Client: One arginine on the target sits between both helices of my starting minibinder. The target is a DIP1984 family protein, or possibly one domain of it, from an uncultured Veillonella species.

Target: MKLAEAIMERSTLMGIVNNLHDRIERNLQIQEGEIPQEDPQILIKVKHQKSEELLQLITNIQRINASNYVLDDKDRATGETLQAALVRRDYLFRLSSAYSEYARYSVPNVRGRQSEIKVLPVLEASSLQKEADKYAKAARELDRMIQKTNWYVEYSEL

Starting binder: FDEQFRKFFYFLGDQFANLLRRYLEAKASGGDEADIRELEENMQDVIEDLEYYISLFYRYIYYRL

Structure prediction before any mutation:
């Protein structure tokens, strides 16, 4: 199984656990004279089994992410682990989002102008948006390498 | 979906909306052609990335989308 497939199985298993949680909650109380549609004790047992499977899958994915390098466009190891690359991608996306927000706040609000004192921008919105575009592109390029690497790396249990 | 996967998918959606708005404004105002072309290229890149994420999502559908 490829690492990419294991990551998708992790998401599937999270969905199963959450569904079981919701089913348990619906079956913990009944009206007098009724029986629950599903036995909550059985559902609790199944949820615990699936949660243990999920824990093992999460732990193994984290270990594999920490021990495998991201591949570049020429299938060469970059020297950055998948773990580090995931953190850096999130950082780049957050930085892009921040600069887009700065650009949005650097546009004068004509509707809010109700006093003799004018509100002026300190920085150029266009320059801030160019920074946002730069970091967004870097985040997308890093993500493409991460996704490619996830399809190359084999998933294995300890 | 994985939390990081969901966050980046929403980021791509926000990126496309931002690029499209700026593209339409530049077209309407007769903006610089090099800037319009850069916006088009960035939108194309975002579309390709979104198509990839949608294809993954479609293969591995979850209750919590």
């Amino acid at each position: 199984m490829k690492l990419a497939e294991a990551i998708m199985e992790r998401s599937t298993l999270m969905g199963i656990v959450n569904n079981l949680h919701d089913r348990i909650e619906r079956n913990l109380q009944i009206q007098e004279g009724e029986i629950p549609q599903e036995d909550p004790q059985i559902l609790i047992k199944v949820k615990h089994q699936k949660s243990e499977e999920l824990l093992q899958l999460i732990t193994n994915i984290q270990r594999i992410n920490a021990s495998n390098y991201v591949l570049d466009d020429k299938d060469r190891a970059t020297g950055e682990t998948l773990q580090a690359a995931l953190v850096r991608r999130d950082y780049l996306f957050r930085l892009s989002s921040a600069y887009s927000e700065y650009a949005r706040y650097s546009v004068p609000n004509v509707r809010g102008r109700q006093s003799e004192i004018k509100v002026l921008p300190v920085l150029e919105a266009s320059s801030l948006q160019k920074e946002a575009d730069k970091y967004a592109k870097a985040a997308r390029e890093l993500d493409r390498m991460i996704q490619k690497t996830n399809w190359y790396v084999e998933y294995s249990e300890l | 979906f994985d939390e990081q996967f969901r966050k980046f998918f929403y980021f791509l959606g926000d990126q496309f909306a931002n690029l499209l708005r700026r593209y339409l404004e530049a077209k309407a105002s007769g903006g610089d052609e090099a800037d319009i072309r850069e916006l088009e290229e960035n939108m194309q890149d975002v579309i390709e990335d979104l198509e990839y994420y949608i294809s993954l999502f479609y293969r591995y559908i979850y209750y919590r989308l």

Consultant: That is Arg140, on a largely helical surface that also presents Phe93 and Arg144. The structures and binding effects here all come from computation rather than measurement. Substitutions are always in the binder, and the residues they contact are the target's.

Client: Asp2 pairs with the target's Arg10 and hydrogen-bonds to Ser11, while Leu56 and Tyr60 rest on Met8. If Asp2Tyr + Leu56Trp + Tyr60Met were the only difference from the start, would binding remain the same?

Consultant: No, it is predicted to decrease, with no reliable pose. Losing the salt bridge or crowding Met8 could be responsible.

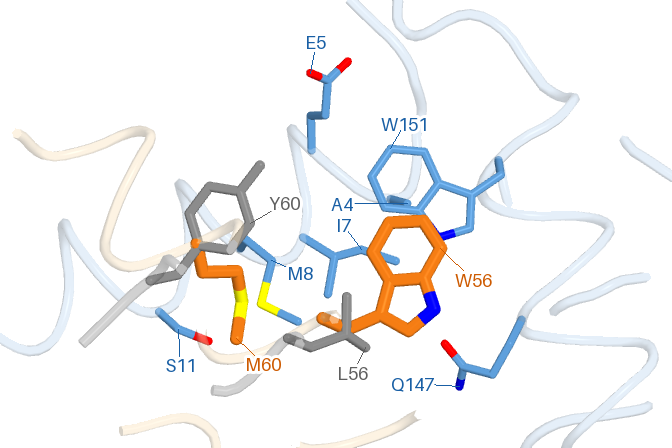
Leu56Trp and Tyr60Met overlaid on the earlier pose near Met8 and Trp151, with old side chains gray, new ones orange and target residues blue. These views use one predicted model apiece and draw its polar contacts as dashes; the text goes by what most predictions agree on, which may be fewer bonds.

Client: Val46 lies against the target's Arg140, and Tyr63 grazes Gly15 and Asn19. Does Val46Gln + Tyr63Gln reduce binding?

Consultant: Yes, it reduces predicted binding, and the placement becomes uncertain. Glutamine may cover the hydrocarbon part of Arg140 less well than valine.

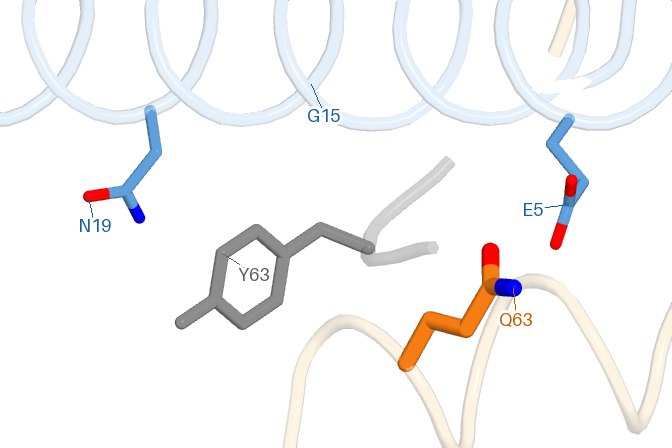
Tyr63Gln on the earlier pose, near the target's Gly15 and Asn19.

Client: Phe11 presses on the target's Phe93, Ser96 and Ala136; Asn42 just reaches Arg140. Tell me whether Phe11Thr + Asn42Tyr gains or loses affinity.

Consultant: It loses predicted affinity and has no dependable pose. Threonine probably leaves much of Phe93 uncovered, though the tyrosine may contribute too.

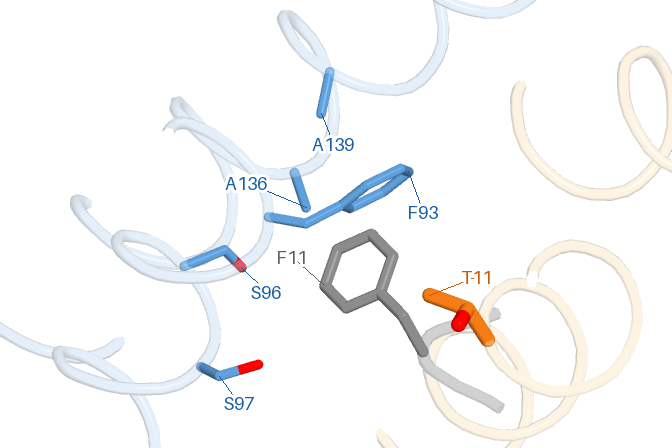
Phe11Thr beside the target's Phe93, Ser96 and Ala136.

Client: Asp2Ser + Phe11Glu + Asp45Glu changes those contacts with Arg10 and Phe93, plus a faint one from Asp45 to Arg140 and Arg144. Assuming it were built, would it beat the running best?

Consultant: Probably not; it is expected to fall far short, and its pose is unresolved. Putting a charge against a nonpolar patch while removing a salt bridge could be costly.

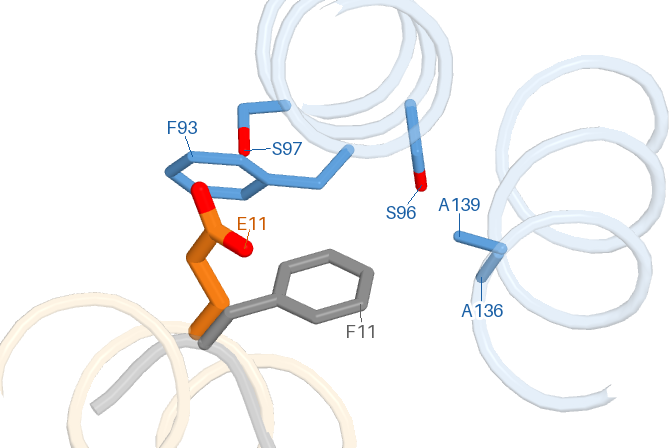
Phe11Glu on the earlier pose, facing the target's Phe93 and Ala136.

Client: Gln4 skims the target's Arg89 and Asp90, while Phe8 contacts Arg89, Phe93, Ala139, Arg140 and Asp143. Assess whether Gln4Tyr + Phe8Lys damages binding.

Consultant: It does; modelled binding suffers, and no clear pose emerges. Lysine may be unwelcome between two arginines, but its effect is not isolated.

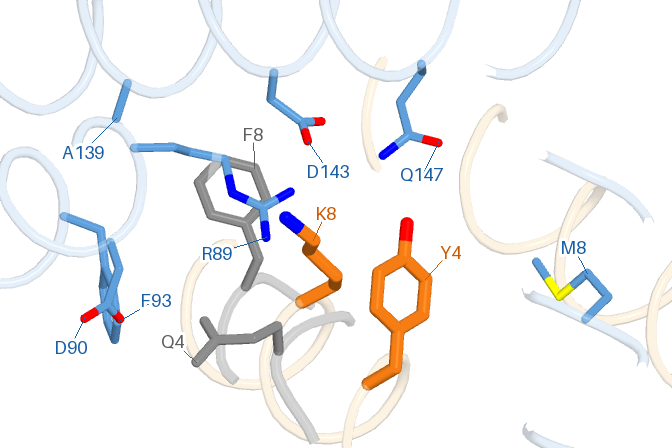
Phe8Lys and Gln4Tyr on the earlier pose, near the target's Arg89, Asp90 and Phe93.

Client: Asn42 is at the edge of the target's Arg140, and Tyr52 leans on Gln147. Claim: Asn42His + Tyr52Lys and the running best bind about equally. True or false?

Consultant: False; it is predicted to bind far worse, without a trustworthy pose. The nearby Arg144 might repel the lysine, or histidine may fit poorly.

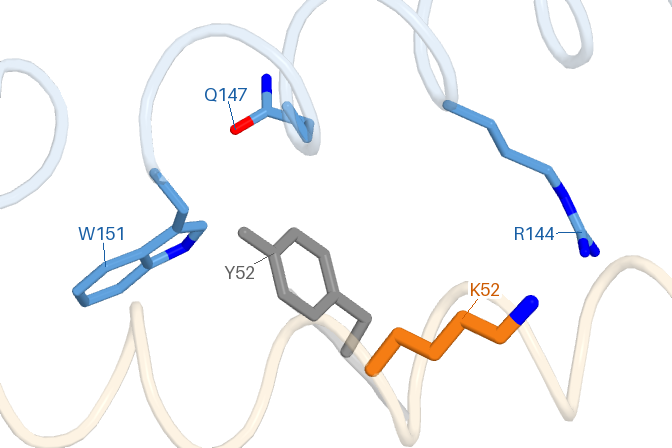
Tyr52Lys on the earlier pose, near the target's Arg144, Gln147 and Trp151.

Client: Asp45 lightly touches the target's Arg140 and Arg144, and Arg64 hydrogen-bonds to the target's Asn18. With Asp45Tyr + Arg64Phe as the only difference, would binding stay the same?

Consultant: No, computed binding drops sharply, and the pose is uncertain. The candidate gives up an acid near two arginines and a hydrogen-bond donor; either could matter.

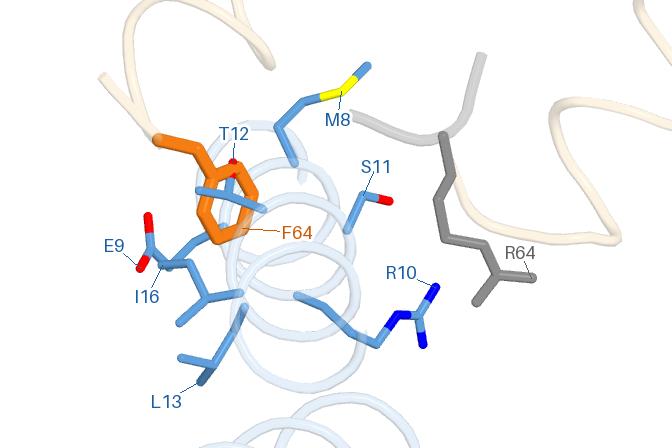
Arg64Phe on the earlier pose, near the target's Glu9, Thr12 and Ile16.

Client: Gln4 still skims the target's Arg89 and Asp90, and Tyr52 still meets Gln147. Does Gln4Asp + Tyr52Leu reduce binding?

Consultant: No, it increases predicted binding, and this becomes the running best. Asp4 forms a salt bridge with Arg89, despite the like charge of Asp90, and Leu52 keeps the Gln147 contact. The binder's Leu56 leaves Met8, and its Lys7 is no longer close to Arg94. The new charge pair plausibly helps, though the substitutions share the credit.

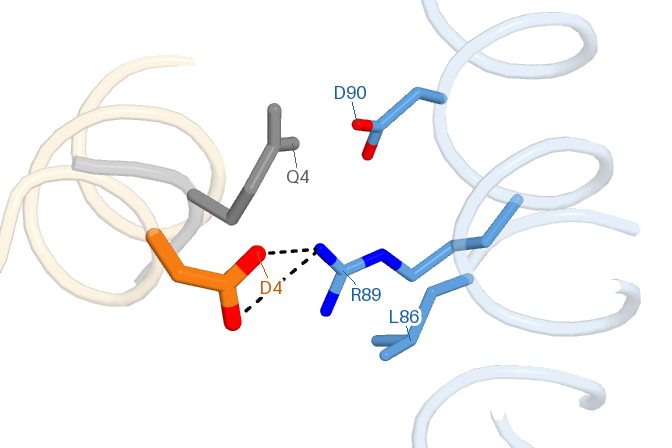
Gln4Asp beside the target's Arg89 and Asp90.

Client: Phe8 now touches the target's Arg89, Ala139 and Asp143, Phe11 covers the Phe93 patch, and the binder's Asn18 hydrogen-bonds to Gln129. Does Phe8Leu + Phe11Val + Asn18Thr gain or lose affinity?

Consultant: It loses a great deal of predicted affinity, and no convincing pose remains. Removing both rings may leave too little to pack with, and threonine may not reach Gln129.

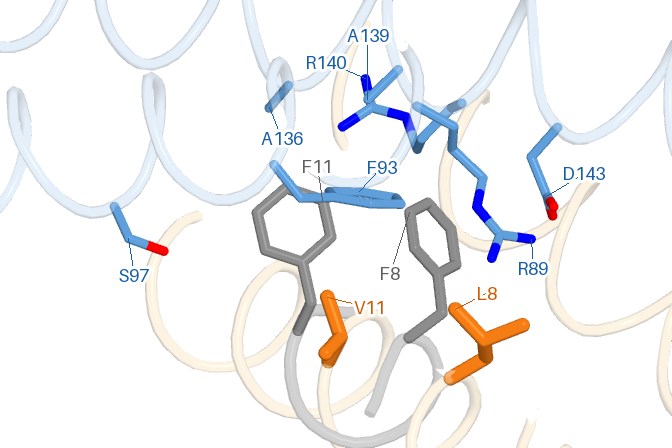
Phe8Leu and Phe11Val near the target's Arg89, Phe93 and Ala136.

Client: Val46 sits on the target's Arg140, and Tyr60 now on Ser11. Would Val46Gln + Tyr60Thr, if built, beat the running best?

Consultant: Probably not; it is computed to fall well behind, with no settled pose. Both candidates carrying Gln46 lose, but so do both that replace Tyr60, so the blame stays open.

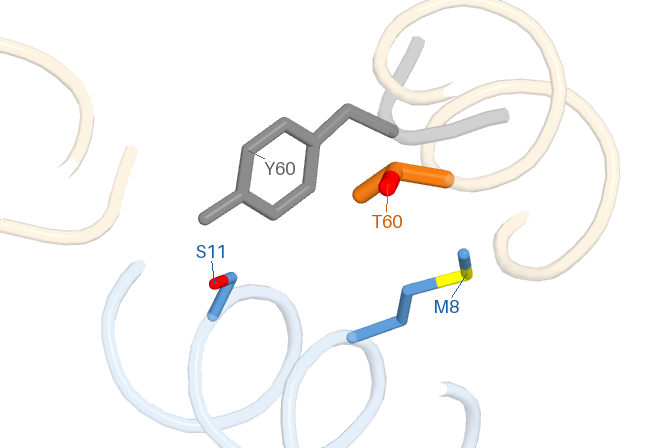
Tyr60Thr on the earlier pose, near the target's Met8 and Ser11.

Client: Phe8 and Phe11 keep their contacts around the target's Arg89 and Phe93, and Asp49 forms salt bridges with Arg140 and Arg144. Assess whether Phe8Val + Phe11Trp + Asp49Asn damages binding.

Consultant: It doesn't; predicted binding improves greatly, giving a new running best. Trp11 spreads over Asp90, Phe93 and Arg94, and Val8 also meets Phe93. Asn49 hydrogen-bonds to Arg144 and the backbone of Arg140, while the binder's Gln15 and Asp45 gain contacts with Arg140. A smaller residue at 8 may make room for a larger ring at 11, though none of the three is tested alone.

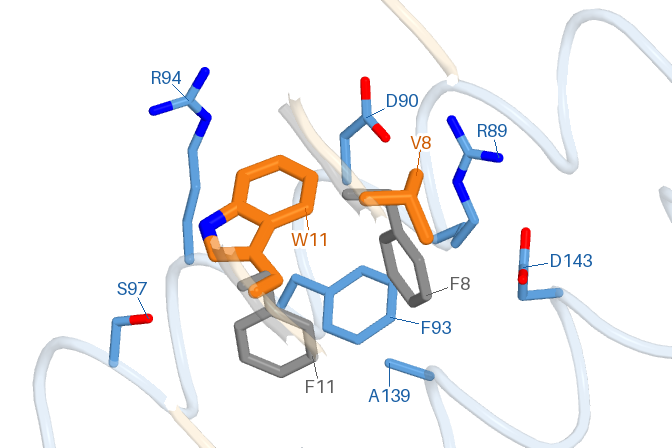
Phe11Trp and Phe8Val around the target's Asp90, Phe93 and Arg94.

Client: Tyr53 packs against and hydrogen-bonds to the target's Asp143 and Gln147. Claim: Tyr53Arg binds about as well as the running best. True or false?

Consultant: True, about equally in the prediction, so tyrosine stays. Arginine pairs with Asp143 and still touches Gln147, but comes close to Arg89. That repulsion and the lost hydrogen bonds may offset the salt bridge.

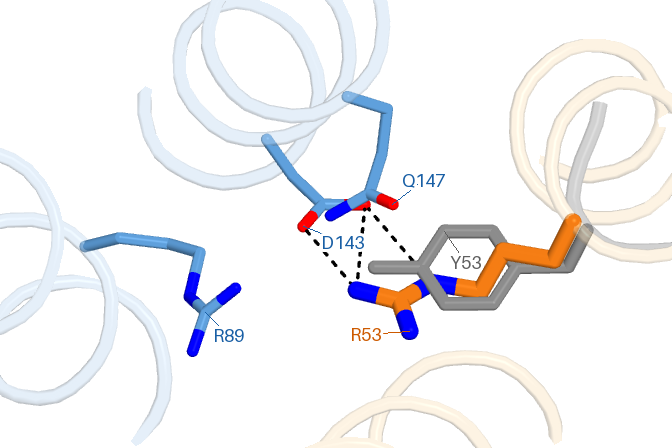
Tyr53Arg among the target's Arg89, Asp143 and Gln147.

Client: Arg64 by now has no lasting contact with the target. If Arg64Gln were the only difference, would binding remain the same?

Consultant: No, it is predicted to increase, and Gln64 is carried forward. It rests on the target's Thr12 and hydrogen-bonds to it. The shorter, neutral amide seems to suit that hydroxyl better than the long arginine does.

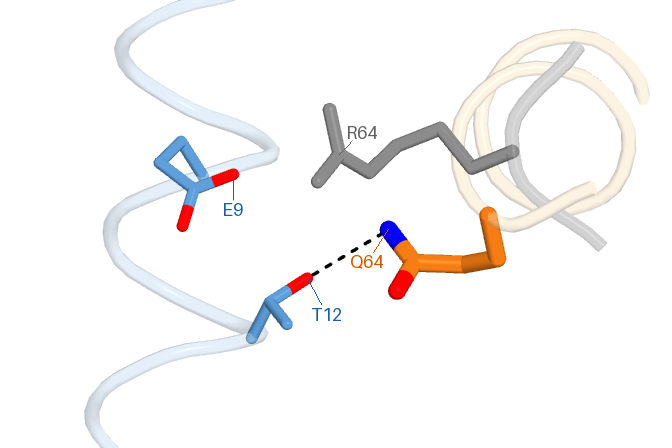
Arg64Gln near the target's Glu9 and Thr12.

Client: Asn42 only brushes the target's Asp133, Lys137 and Arg140. Does Asn42Asp reduce binding?

Consultant: Yes, it greatly reduces predicted binding, leaving no reliable pose. An acid might seem suited to Lys137 and Arg140, although Asp133 is also close. Such faint contacts don't explain so large a loss.

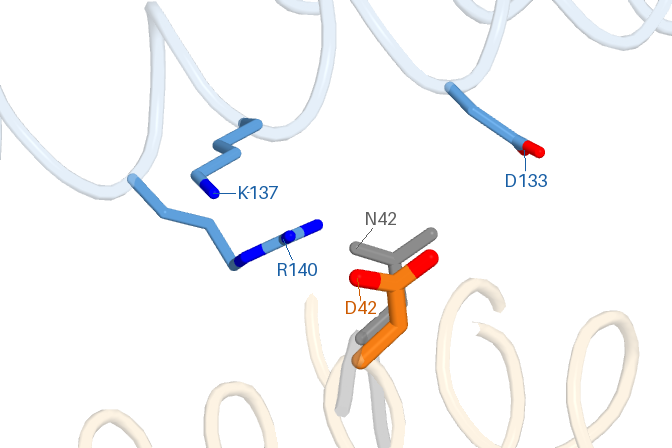
Asn42Asp on the earlier pose, near the target's Asp133, Lys137 and Arg140.

Client: Leu50 has no persistent contact with the target. Tell me whether Leu50Met gains or loses affinity.

Consultant: It loses affinity in the model. Methionine makes no stable contact either, so the interface offers no explanation; packing within the binder may be involved.

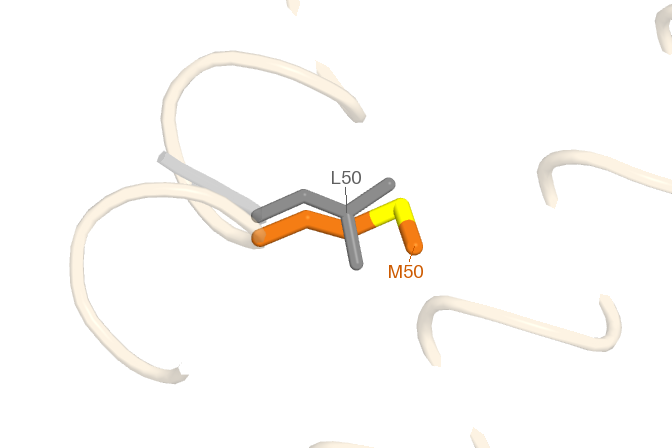
Leu50Met, with no target residue close enough to draw.

Client: Leu12 lies along the target's Arg140. Assuming Leu12Asn were built, would it beat the running best?

Consultant: Probably not; it is expected to fall short. Asparagine hardly reaches Arg140. The binder's Gln15 loses its Phe93 contact and its hydrogen bond to Arg140, and its Asn18 lets go of Gln129, although Asp35 gains a salt bridge with Lys130. Leucine probably supports the arginine and steadies the neighboring contacts.

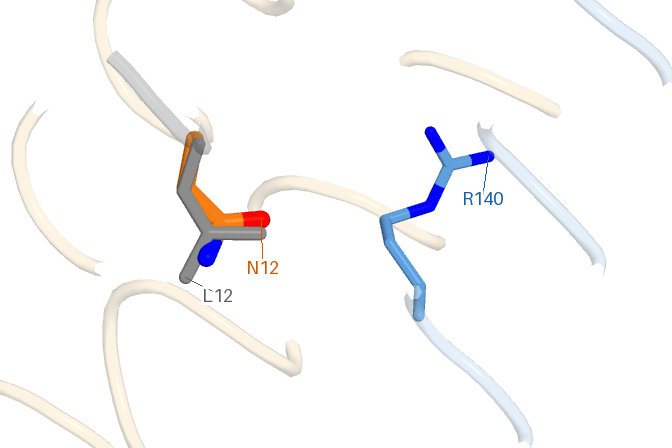
Leu12Asn beside the target's Arg140.

Client: The binder's Asn18 hydrogen-bonds to the target's Gln129, and Asn42 remains on the fringe of Asp133, Lys137 and Arg140. Assess whether Asn18Phe + Asn42Val damages binding.

Consultant: It does; predicted binding suffers badly. Phe18 touches Gln129 without the hydrogen bond, and Val42 only grazes Arg140. The binder's Gln15 stops packing on Phe93 and Ala136, and its Asp45 on Arg140. Either substitution may unsettle the fit, since every candidate altering either asparagine loses.

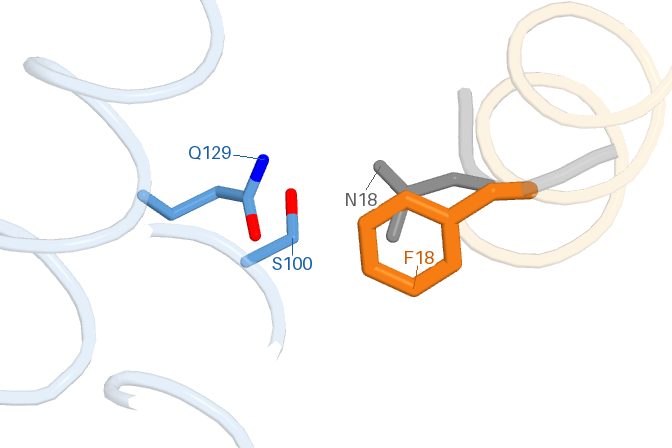
Asn18Phe near the target's Ser100 and Gln129.

Client: Lys7 forms a salt bridge with the target's Asp90, close to Arg89. Claim: Lys7Arg and the running best bind about equally. True or false?

Consultant: True, the predictions are about even, and lysine stays. Arginine keeps the salt bridge and lies near Arg94 as well as Arg89. Either base apparently serves.

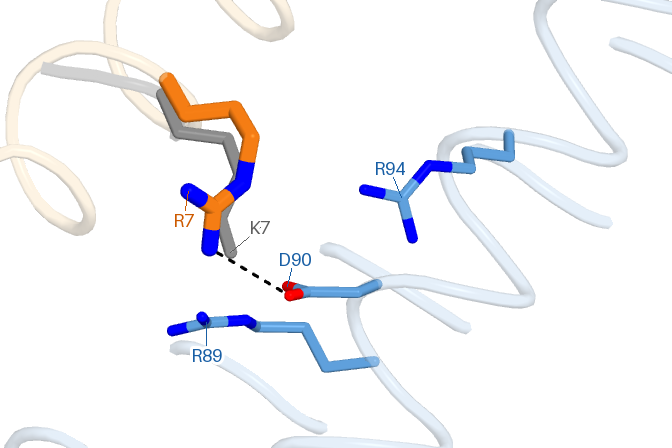
Lys7Arg among the target's Arg89, Asp90 and Arg94.

Client: Leu19 just touches the target's Asp133, while Asp45 now pairs with both Arg140 and Arg144. With Leu19Trp + Asp45Ser as the only difference, would binding remain the same?

Consultant: No, it is predicted to fall steeply, and the pose cannot be trusted. Serine cannot form those salt bridges, which is a likely cause, though tryptophan's bulk may also interfere.

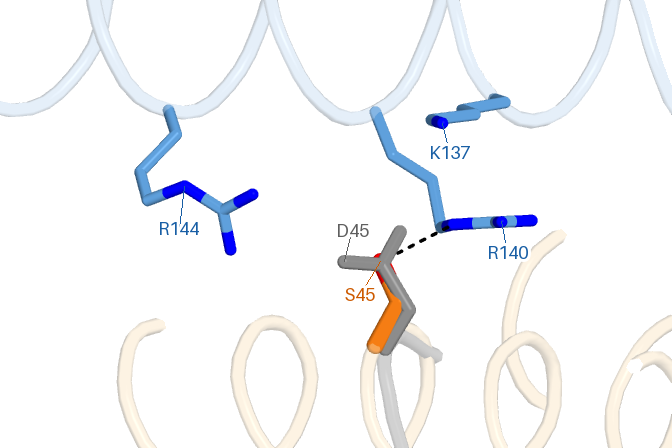
Asp45Ser near the target's Lys137, Arg140 and Arg144.

Client: Which design comes out best overall?

Consultant: The one carrying Gln4Asp + Phe8Val + Phe11Trp + Asp49Asn + Tyr52Leu + Arg64Gln. It is predicted to bind far better than the start, with a confidently modelled interface.

Final binder: FDEDFRKVFYWLGDQFANLLRRYLEAKASGGDEADIRELEENMQDVIENLELYISLFYRYIYYQL

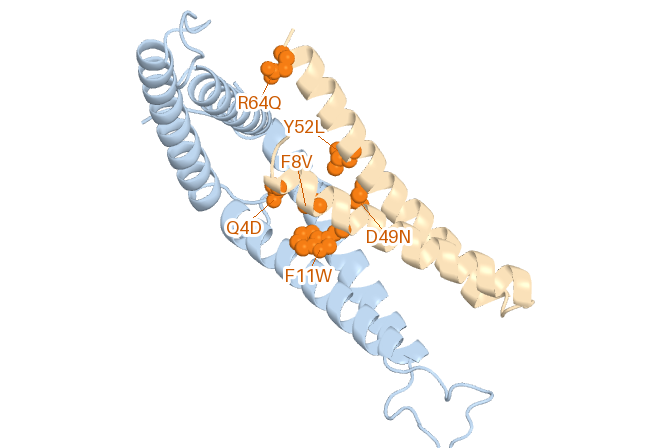
The final complex, with the target pale blue, the binder pale orange and side chains that differ from the start as orange spheres.

Client: What does this target want from a binder?

Consultant: The predictions favor a large aromatic at binder position 11 over the target's Phe93, with a small nonpolar neighbor at 8. Around the target's Arg140 and Arg144, they favor nonpolar support from Leu12 and Val46, acids at 45 and 48, and hydrogen bonds from Gln15 and Asn49.

Farther out, the favored design matches charges: the binder's Asp2 with Arg10, Asp4 with Arg89, a base at 7 with Asp90, and Arg22 with Asp133. Binder amides at 18 and 64 suit Gln129 and Thr12, while leucine at 52 and tyrosine or arginine at 53 meet Gln147.

The predictions discourage small or charged residues at 11, lysine at 8 or 52, and replacing Asp45, Val46 or Tyr60, although that evidence comes from combined substitutions. Single substitutions argue against asparagine at 12, aspartate at 42 and methionine at 50, so even positions with little or no target contact deserve caution.